Side-chain preferences of a helical minibinder against a DUF3227 protein

A phenylalanine, the second of an adjacent pair, lay amid a largely helical and hydrophobic site on the target, a DUF3227 domain-containing protein from Nitrososphaerota. All structures and binding effects described here were computed, and none was measured.

The target sequence, possibly a single domain of the protein, was: MLDGGEAWGRGDLREALRAILETILGRSCFTALNFHLRKALGEDPITAFLRRPRDFYQALSAFFGESGAAVTFKIICGRLILLSGSEELTPDDVYNLLMRDENAARRVIIEMLEKLVGEKVR

The starting design, an 80-residue minibinder, was: MLEELKRLLERMERAKREGDFEEAVRVAEAVAELTRSQLLRELVVRLKEARGDPKKFREAARFIIQVVRQIIEAEEALES

Computed backbone of the complex, before any changes:
């Protein structure tokens, strides 16, 4: 909500997420996503993903359609789960949580990124 | 790469319109290789799974076409 030291203000989390998205999408598709979603969201899409993930999803849905957005979001979640070692979660769990409770989904996504970044620091 | 993506887009649109499953798959694979995109590789799998199902074929092809169009649009807008 507020940006006073929140996770979306942490450069290490944003860069980890950016790297994951670039790997999943490839350079050309990441460029397209970034271009279109920046226009739709009015801010950096990586920041928006961490701050307001449901708005990110809606912007994704506007350009890929509902089915395409769901597929893309679940692929992103699957990579986050794998890299963070969050074996208790599935991509469907994160997707359903996003639809039900944005704040809870945001916390889960941030926790996965924190775990991923913390492992690299060690 | 932009001009090749435009040519592949035209082929994909034609394959979808004509119901040419084998051409659609060939084009989709070429797009995935050219872009080096895991997303597009997964979309090729979805397209292949639509064999024998015209409705699923059109839906899968449409999504690939949408992604390619957005890449072309973004690349054209960002050329300086």
């Amino acid at each position: 909500m507020l940006d006073g030291g929140e996770a979306w203000g942490r450069g290490d989390l944003r860069e980890a997420l950016r790297a994951i998205l670039e790997t999943i999408l490839g350079r050309s598709c990441f460029t397209a996503l970034n271009f279109h979603l920046r226009k739709a969201l009015g801010e950096d899409p990586i920041t928006a993903f961490l701050r307001r993930p449901r708005d990110f999803y809606q912007a994704l849905s506007a350009f890929f359609g509902e089915s395409g957005a769901a597929v893309t979001f679940k692929i992103i979640c699957g990579r986050l789960i794998l890299l963070s070692g969050s074996e208790e979660l599935t991509p469907d769990d994160v997707y359903n949580l996003l639809m039900r409770d944005e704040n809870a989904a945001r916390r889960v996504i941030i926790e996965m990124l924190e775990k991923l970044v913390g492992e690299k620091v060690r | 790469m932009l001009e090749e993506l435009k040519r592949l887009l035209e082929r994909m649109e034609r394959a979808k319109r004509e119901g040419d499953f084998e051409e659609a798959v060939r084009v989709a694979e070429a797009v995935a290789e050219l872009t080096r995109s895991q997303l597009l590789r997964e979309l090729v799998v979805r397209l292949k799974e639509a064999r024998g199902d015209p409705k699923k074929f059109r839906e899968a092809a449409r999504f690939i076409i949408q992604v390619v169009r957005q890449i072309i649009e973004a690349e054209e807008a960002l050329e300086s």

That phenylalanine, Phe64, faced the binder's fourth helix, which also reached the target's Phe35 and His36. The binder's third helix lay against the target's Ile24, Leu25, Val71 and Ile75. Each candidate was built on the running best, initially the starting design, and compared with it.

The first candidate, A77V, replaced a binder alanine that rested on the target's Phe35. Predicted affinity fell. No reliable pose emerged, so the cause is uncertain, but a branched side chain may have crowded the ring.

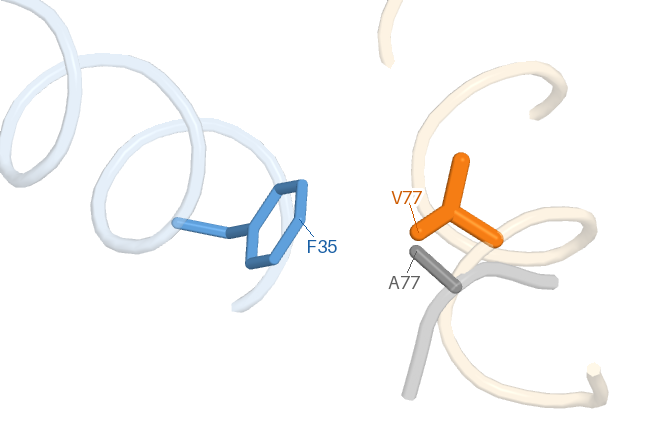
A77V beside target Phe35, with the old side chain gray, the new one orange and the target's residues blue. Only one of the repeated predictions is pictured each time, with dashes for its possible hydrogen bonds; the discussion ignores those that don't recur across predictions.

L39F altered a third-helix leucine that contacted target Leu25 and shared a backbone hydrogen bond with target Ile24. The modelled interface improved, and this became the running best. Phe39 kept the bond and packed against the target's Ile24, Leu25, Thr72 and Ile75, while binder Leu40 reached target Cys29. The ring probably filled this mostly nonpolar space more completely.

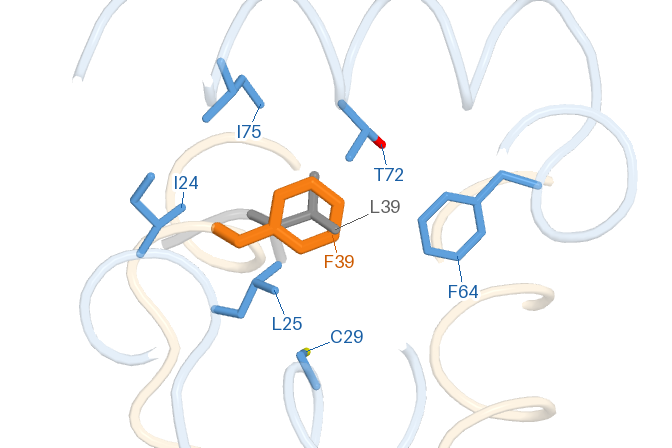
L39F among target Ile24, Leu25, Cys29, Phe64, Thr72 and Ile75.

V67F enlarged a binder valine lying against target Phe64. It came out behind in the prediction. The ring added target Cys29, but the binder's Phe63, Gln66 and Leu78 each lost a contact, suggesting that the fourth helix had settled less favorably.

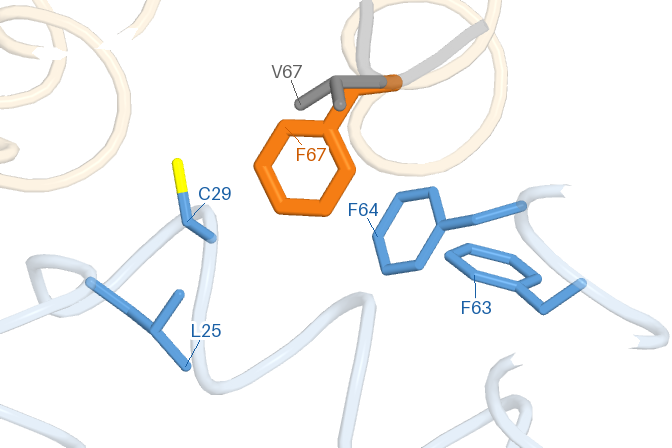
V67F with target Leu25, Cys29, Phe63 and Phe64.

I71R put arginine where the binder's isoleucine had met target Ser28 and Cys29. Predicted affinity dropped sharply, and the complex could not be modelled with confidence. A long, charged side chain was presumably ill suited to close packing against these small, uncharged residues.

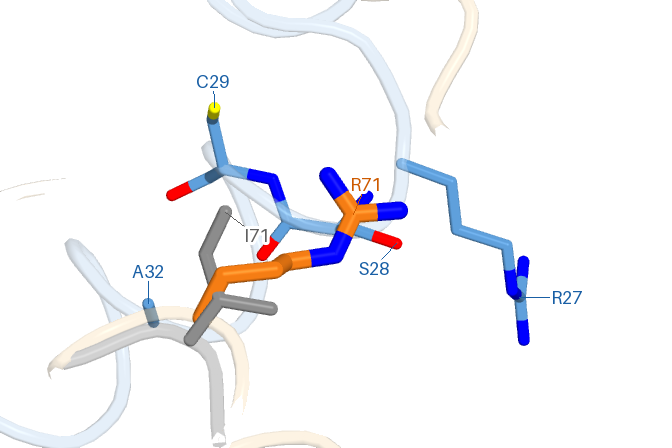
I71R laid onto the earlier design's pose, near target Arg27, Ser28, Cys29 and Ala32.

F39W enlarged the binder ring that touched target Ile24, Leu25, Thr72 and Ile75. The modelled interface deteriorated badly. Tryptophan reached the target's Cys29 and Phe64 and hydrogen-bonded to Thr72, but left Ile75, and binder Phe63 and Gln66 lost contacts. The indole may have been too bulky to fit without disturbing its neighbors.

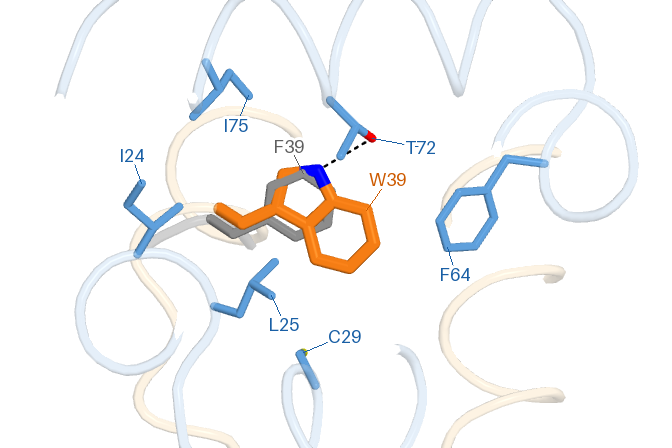
F39W among target Ile24, Leu25, Cys29, Phe64, Thr72 and Ile75.

A77K returned to the binder alanine on target Phe35. The substitution was predicted to impair binding severely and gave no dependable pose. Like valine, lysine probably needed more room than was available, and its charge may have added to the cost.

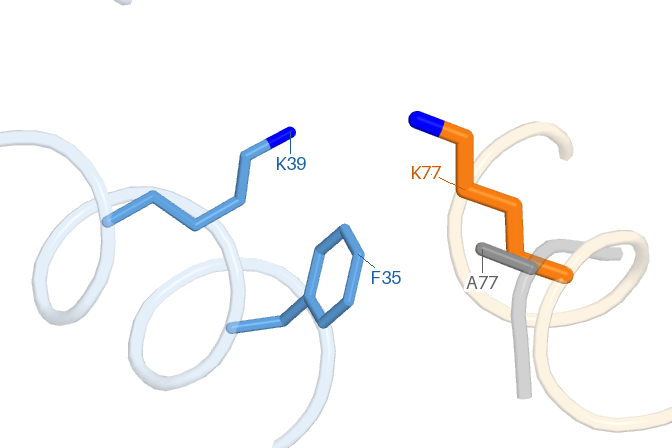
A77K near target Phe35 and Lys39.

The adjacent binder leucine, also against target Phe35, was changed in L78N. This candidate came out far behind in the prediction, with its placement unresolved. A shorter, polar amide would be expected to cover an aromatic ring less well than leucine.

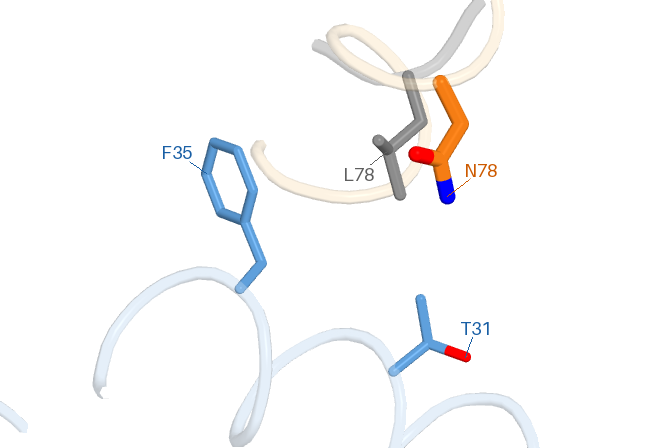
L78N near target Thr31 and Phe35.

F63H exchanged a binder phenylalanine that lay on target Phe64, Gly68 and Val71. Predicted affinity rose substantially, giving a new running best. Histidine preserved those contacts and added a hydrogen bond to target Thr72. A smaller, more polar side chain apparently suited this spot, although the bond's own contribution was unclear.

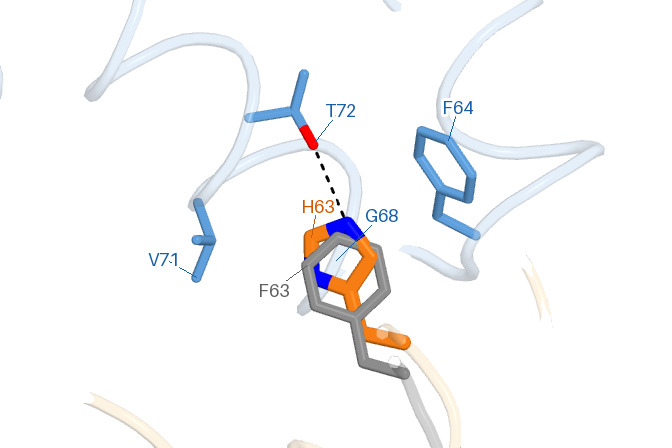
F63H with target Phe64, Gly68, Val71 and Thr72.

In E42F, a binder glutamate resting against target Ile75 became aromatic. The modelled interface deteriorated markedly. Phenylalanine still met Ile75, so the contacts did not explain the result.

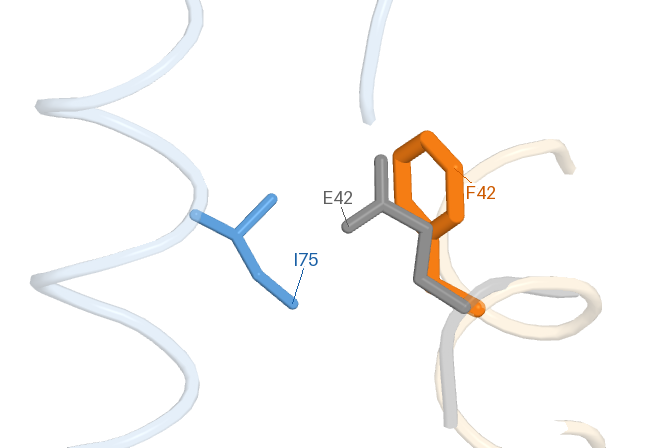
E42F beside target Ile75.

V67A shortened the binder valine on target Phe64. Predicted affinity fell steeply. Alanine only grazed the ring, and the missing methyl groups probably left a gap in the hydrophobic packing.

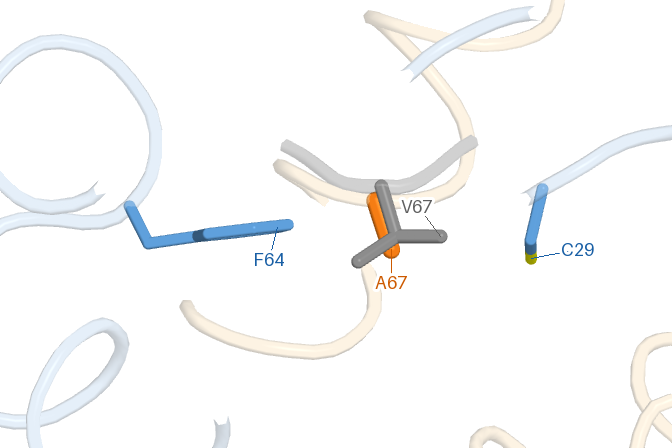
V67A near target Cys29 and Phe64.

H63T replaced the binder histidine that touched target Phe64, Gly68 and Val71 and bonded to Thr72. Predicted affinity was essentially unchanged, and histidine was retained. Threonine merely brushed the target's Phe64, Ser67 and Gly68, while binder Phe39 traded Ile75 for Phe64, Gly68 and Val71. That rearrangement may have compensated, and it implied that the hydrogen bond was dispensable.

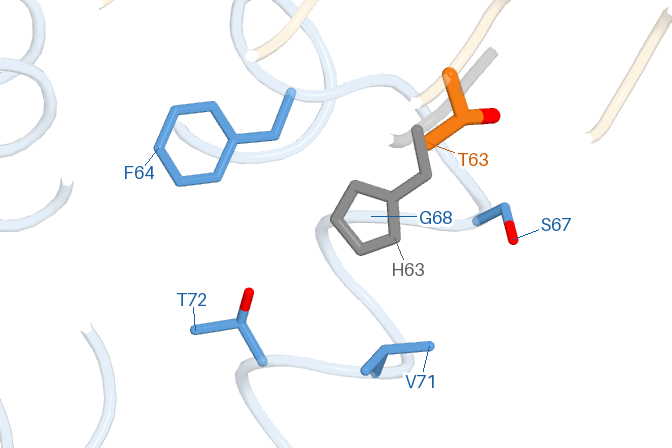
H63T with target Phe64, Ser67, Gly68, Val71 and Thr72.

Q70E added a charge to a binder glutamine that contacted target His36 and Phe63, bonding to His36 through both backbone and side chain. The candidate came out level in the prediction and was not adopted. Glutamate kept the packing and the backbone bond, so the lost side-chain bond seemed to matter little.

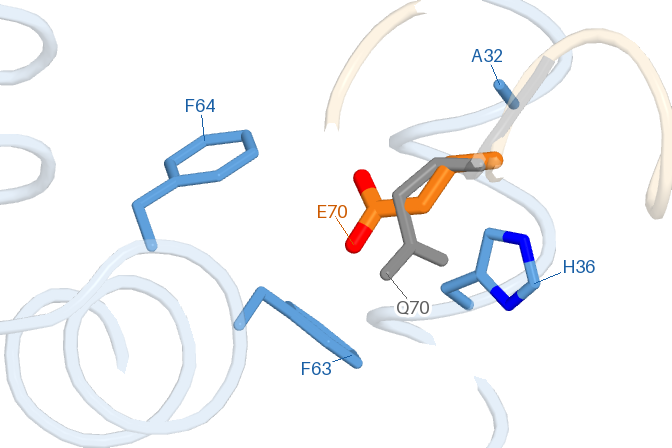
Q70E with target Ala32, His36, Phe63 and Phe64.

E42G removed the binder side chain lying on target Ile75. It was predicted to impair binding greatly. Glycine made no lasting contact, and binder Leu78 parted from target Phe35. Lost packing and glycine's tendency to loosen helices could both have contributed.

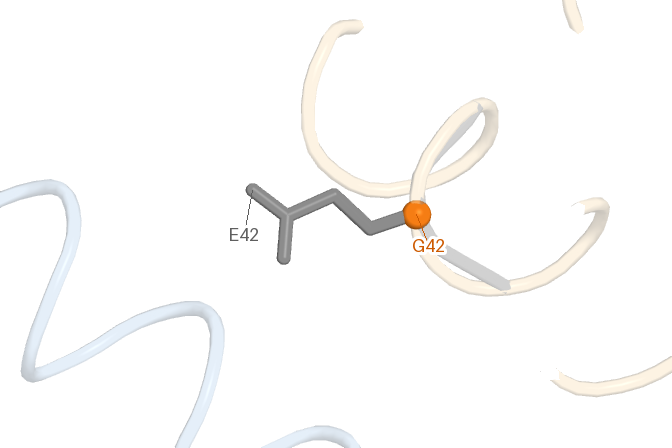
E42G with the old binder laid onto the new pose, and no target residue close enough to be drawn.

F39L restored the original binder leucine in place of the ring spanning target Ile24, Leu25, Thr72 and Ile75. Predicted affinity fell by a wide margin. Leucine touched the target's Leu25, Phe64 and Thr72 but no longer packed on Ile24 or Ile75. Binder His63 also lost target Val71 and its bond to Thr72, suggesting that Phe39 helped to position it.

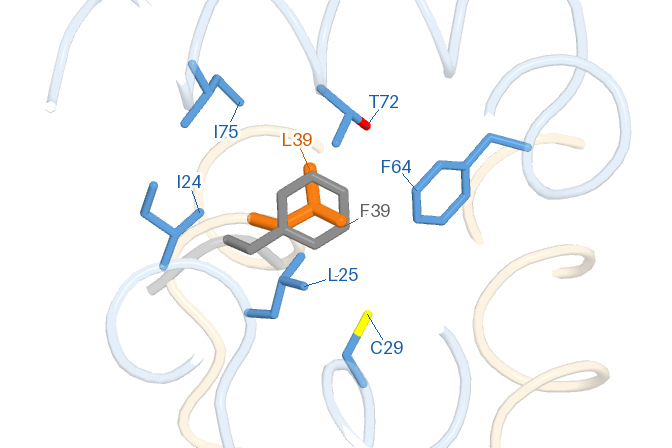
F39L among target Ile24, Leu25, Cys29, Phe64, Thr72 and Ile75.

Q38P/Q70L replaced two binder glutamines, the first by then only skimming target Thr23, Ile24 and Arg79, the second engaging target His36 and Phe63. The modelled interface improved greatly, and the pair entered the running best. Pro38 packed against target Ile24, while Leu70 kept the backbone bond and existing packing and added target Phe64. Binder Phe39 and Ile71 gained target Cys29 and Ala32, respectively, as binder Leu40 left Cys29. Proline is well accommodated at the start of a helix, and leucine suits aromatic neighbors, but their contributions could not be separated.

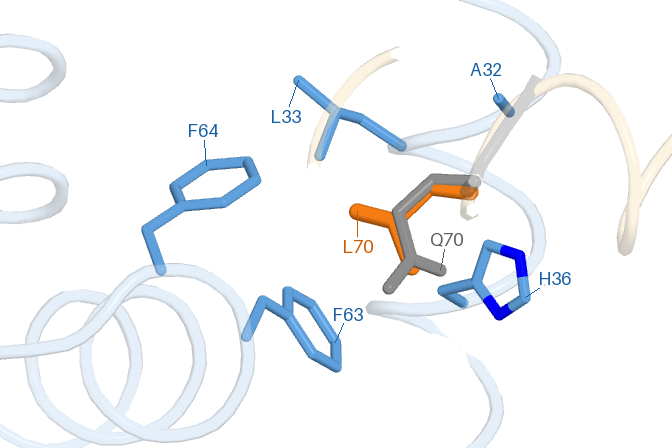
Q70L with target Ala32, Leu33, His36, Phe63 and Phe64.

E73D shortened a binder glutamate in only glancing contact with target His36. Predicted affinity held steady, and glutamate stayed. Aspartate was equally peripheral, which probably explained the indifference.

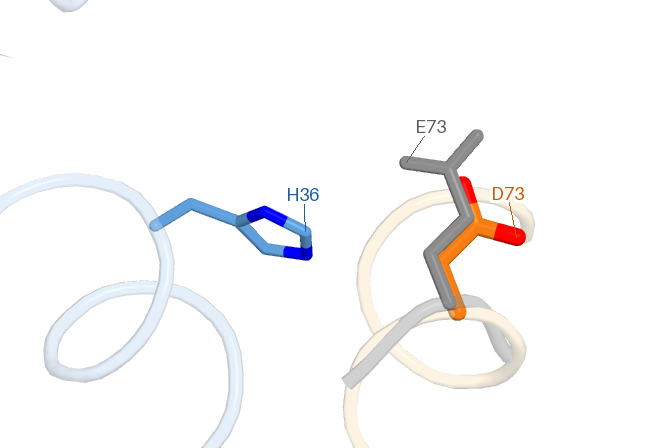
E73D beside target His36.

F39T placed a small, polar residue where the binder's ring now contacted target Ile24, Leu25, Cys29, Thr72 and Ile75. It came out far behind in the prediction. Threonine hydrogen-bonded to the backbone of target Ile24 and Leu25 and packed against both, but gave up the other partners. The new bonds apparently could not replace the ring's broad nonpolar coverage.

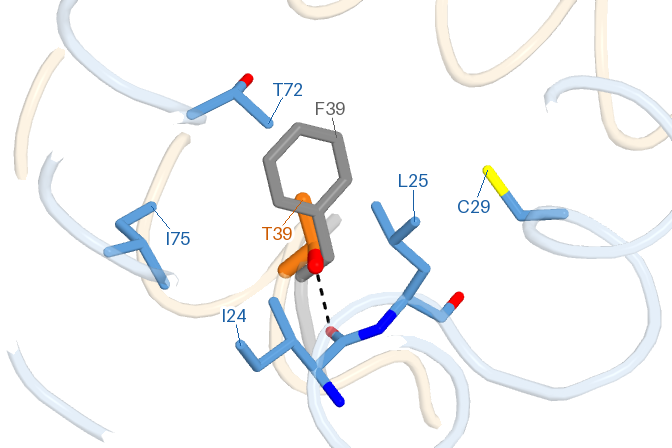
F39T among target Ile24, Leu25, Cys29, Thr72 and Ile75.

R46I/V67W changed the binder arginine on target Val71 and the binder valine on target Phe64. The modelled interface was neither better nor worse, and the pair was not kept. Ile46 scarcely reached Val71, whereas Trp67 spread over target Cys29, Leu33 and Phe64. Binder Phe39 lost Cys29, while binder Thr35, Leu40 and Glu73 gained contacts. Gains and losses may have cancelled, but neither substitution was tested alone.

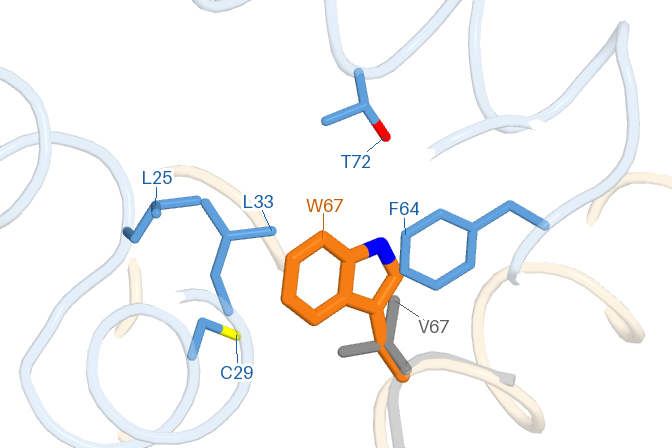
V67W with target Leu25, Cys29, Leu33, Phe64 and Thr72.

H63Y enlarged the binder histidine that lay on target Phe64, Gly68 and Val71 and bonded to Thr72. The substitution was predicted to impair binding. Tyrosine kept these interactions and added hydrogen bonds to the backbone of target Gly68 and Thr72, while binder Leu40 replaced Phe39 against target Cys29. Since phenylalanine had also trailed histidine, a six-membered ring may have been too large here.

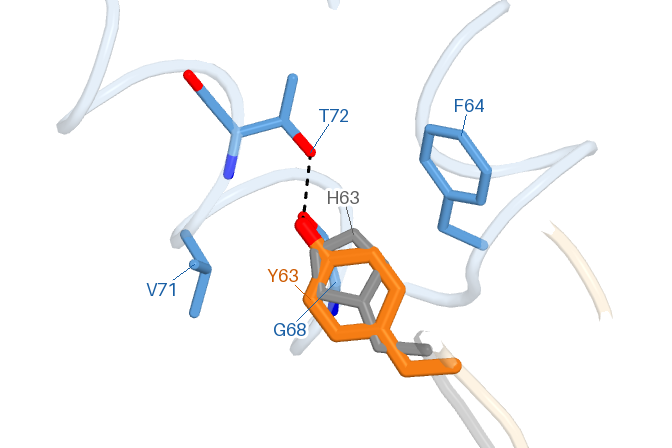
H63Y with target Phe64, Gly68, Val71 and Thr72.

The best design overall carried Q38P/L39F/F63H/Q70L. It came out far ahead of the starting design in the prediction, and its interface was modelled with confidence.

Its sequence was: MLEELKRLLERMERAKREGDFEEAVRVAEAVAELTRSPFLRELVVRLKEARGDPKKFREAARHIIQVVRLIIEAEEALES

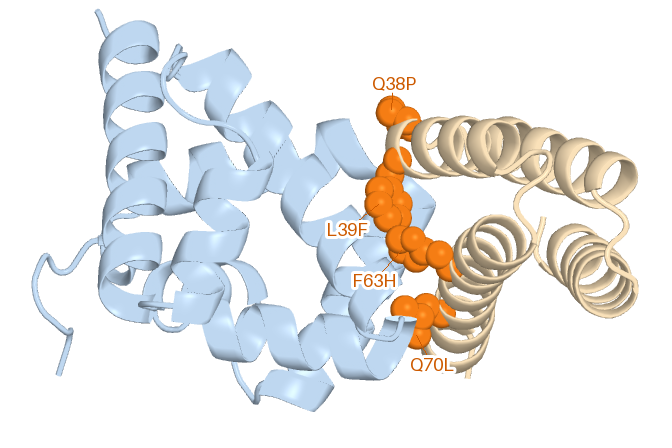
The final complex, with the target pale blue, the binder pale orange and side chains that differ from the start as orange spheres.

Taken together, the predictions favored well-fitted nonpolar packing over additional hydrogen bonds. Binder position 39 preferred phenylalanine, bridging target Ile24, Leu25, Cys29, Thr72 and Ile75, to leucine, threonine or tryptophan. Binder position 63, over target Phe64 and Gly68, did best with a modestly sized polar residue, histidine or threonine, rather than phenylalanine or tyrosine. Valine at binder position 67 covered target Phe64 better than alanine or phenylalanine, and tryptophan broke even only in a double substitution. Pro38 and Leu70 were favored as a pair, against target Ile24 and the aromatic group of His36, Phe63 and Phe64, respectively.

Elsewhere the predictions favored the binder's original residues: Ile71 against target Ser28, Cys29 and Ala32, the small Ala77 and hydrophobic Leu78 against target Phe35, and Glu42 against target Ile75. They argued against arginine at binder position 71, added bulk at 77, a polar amide at 78, and either glycine or phenylalanine at 42.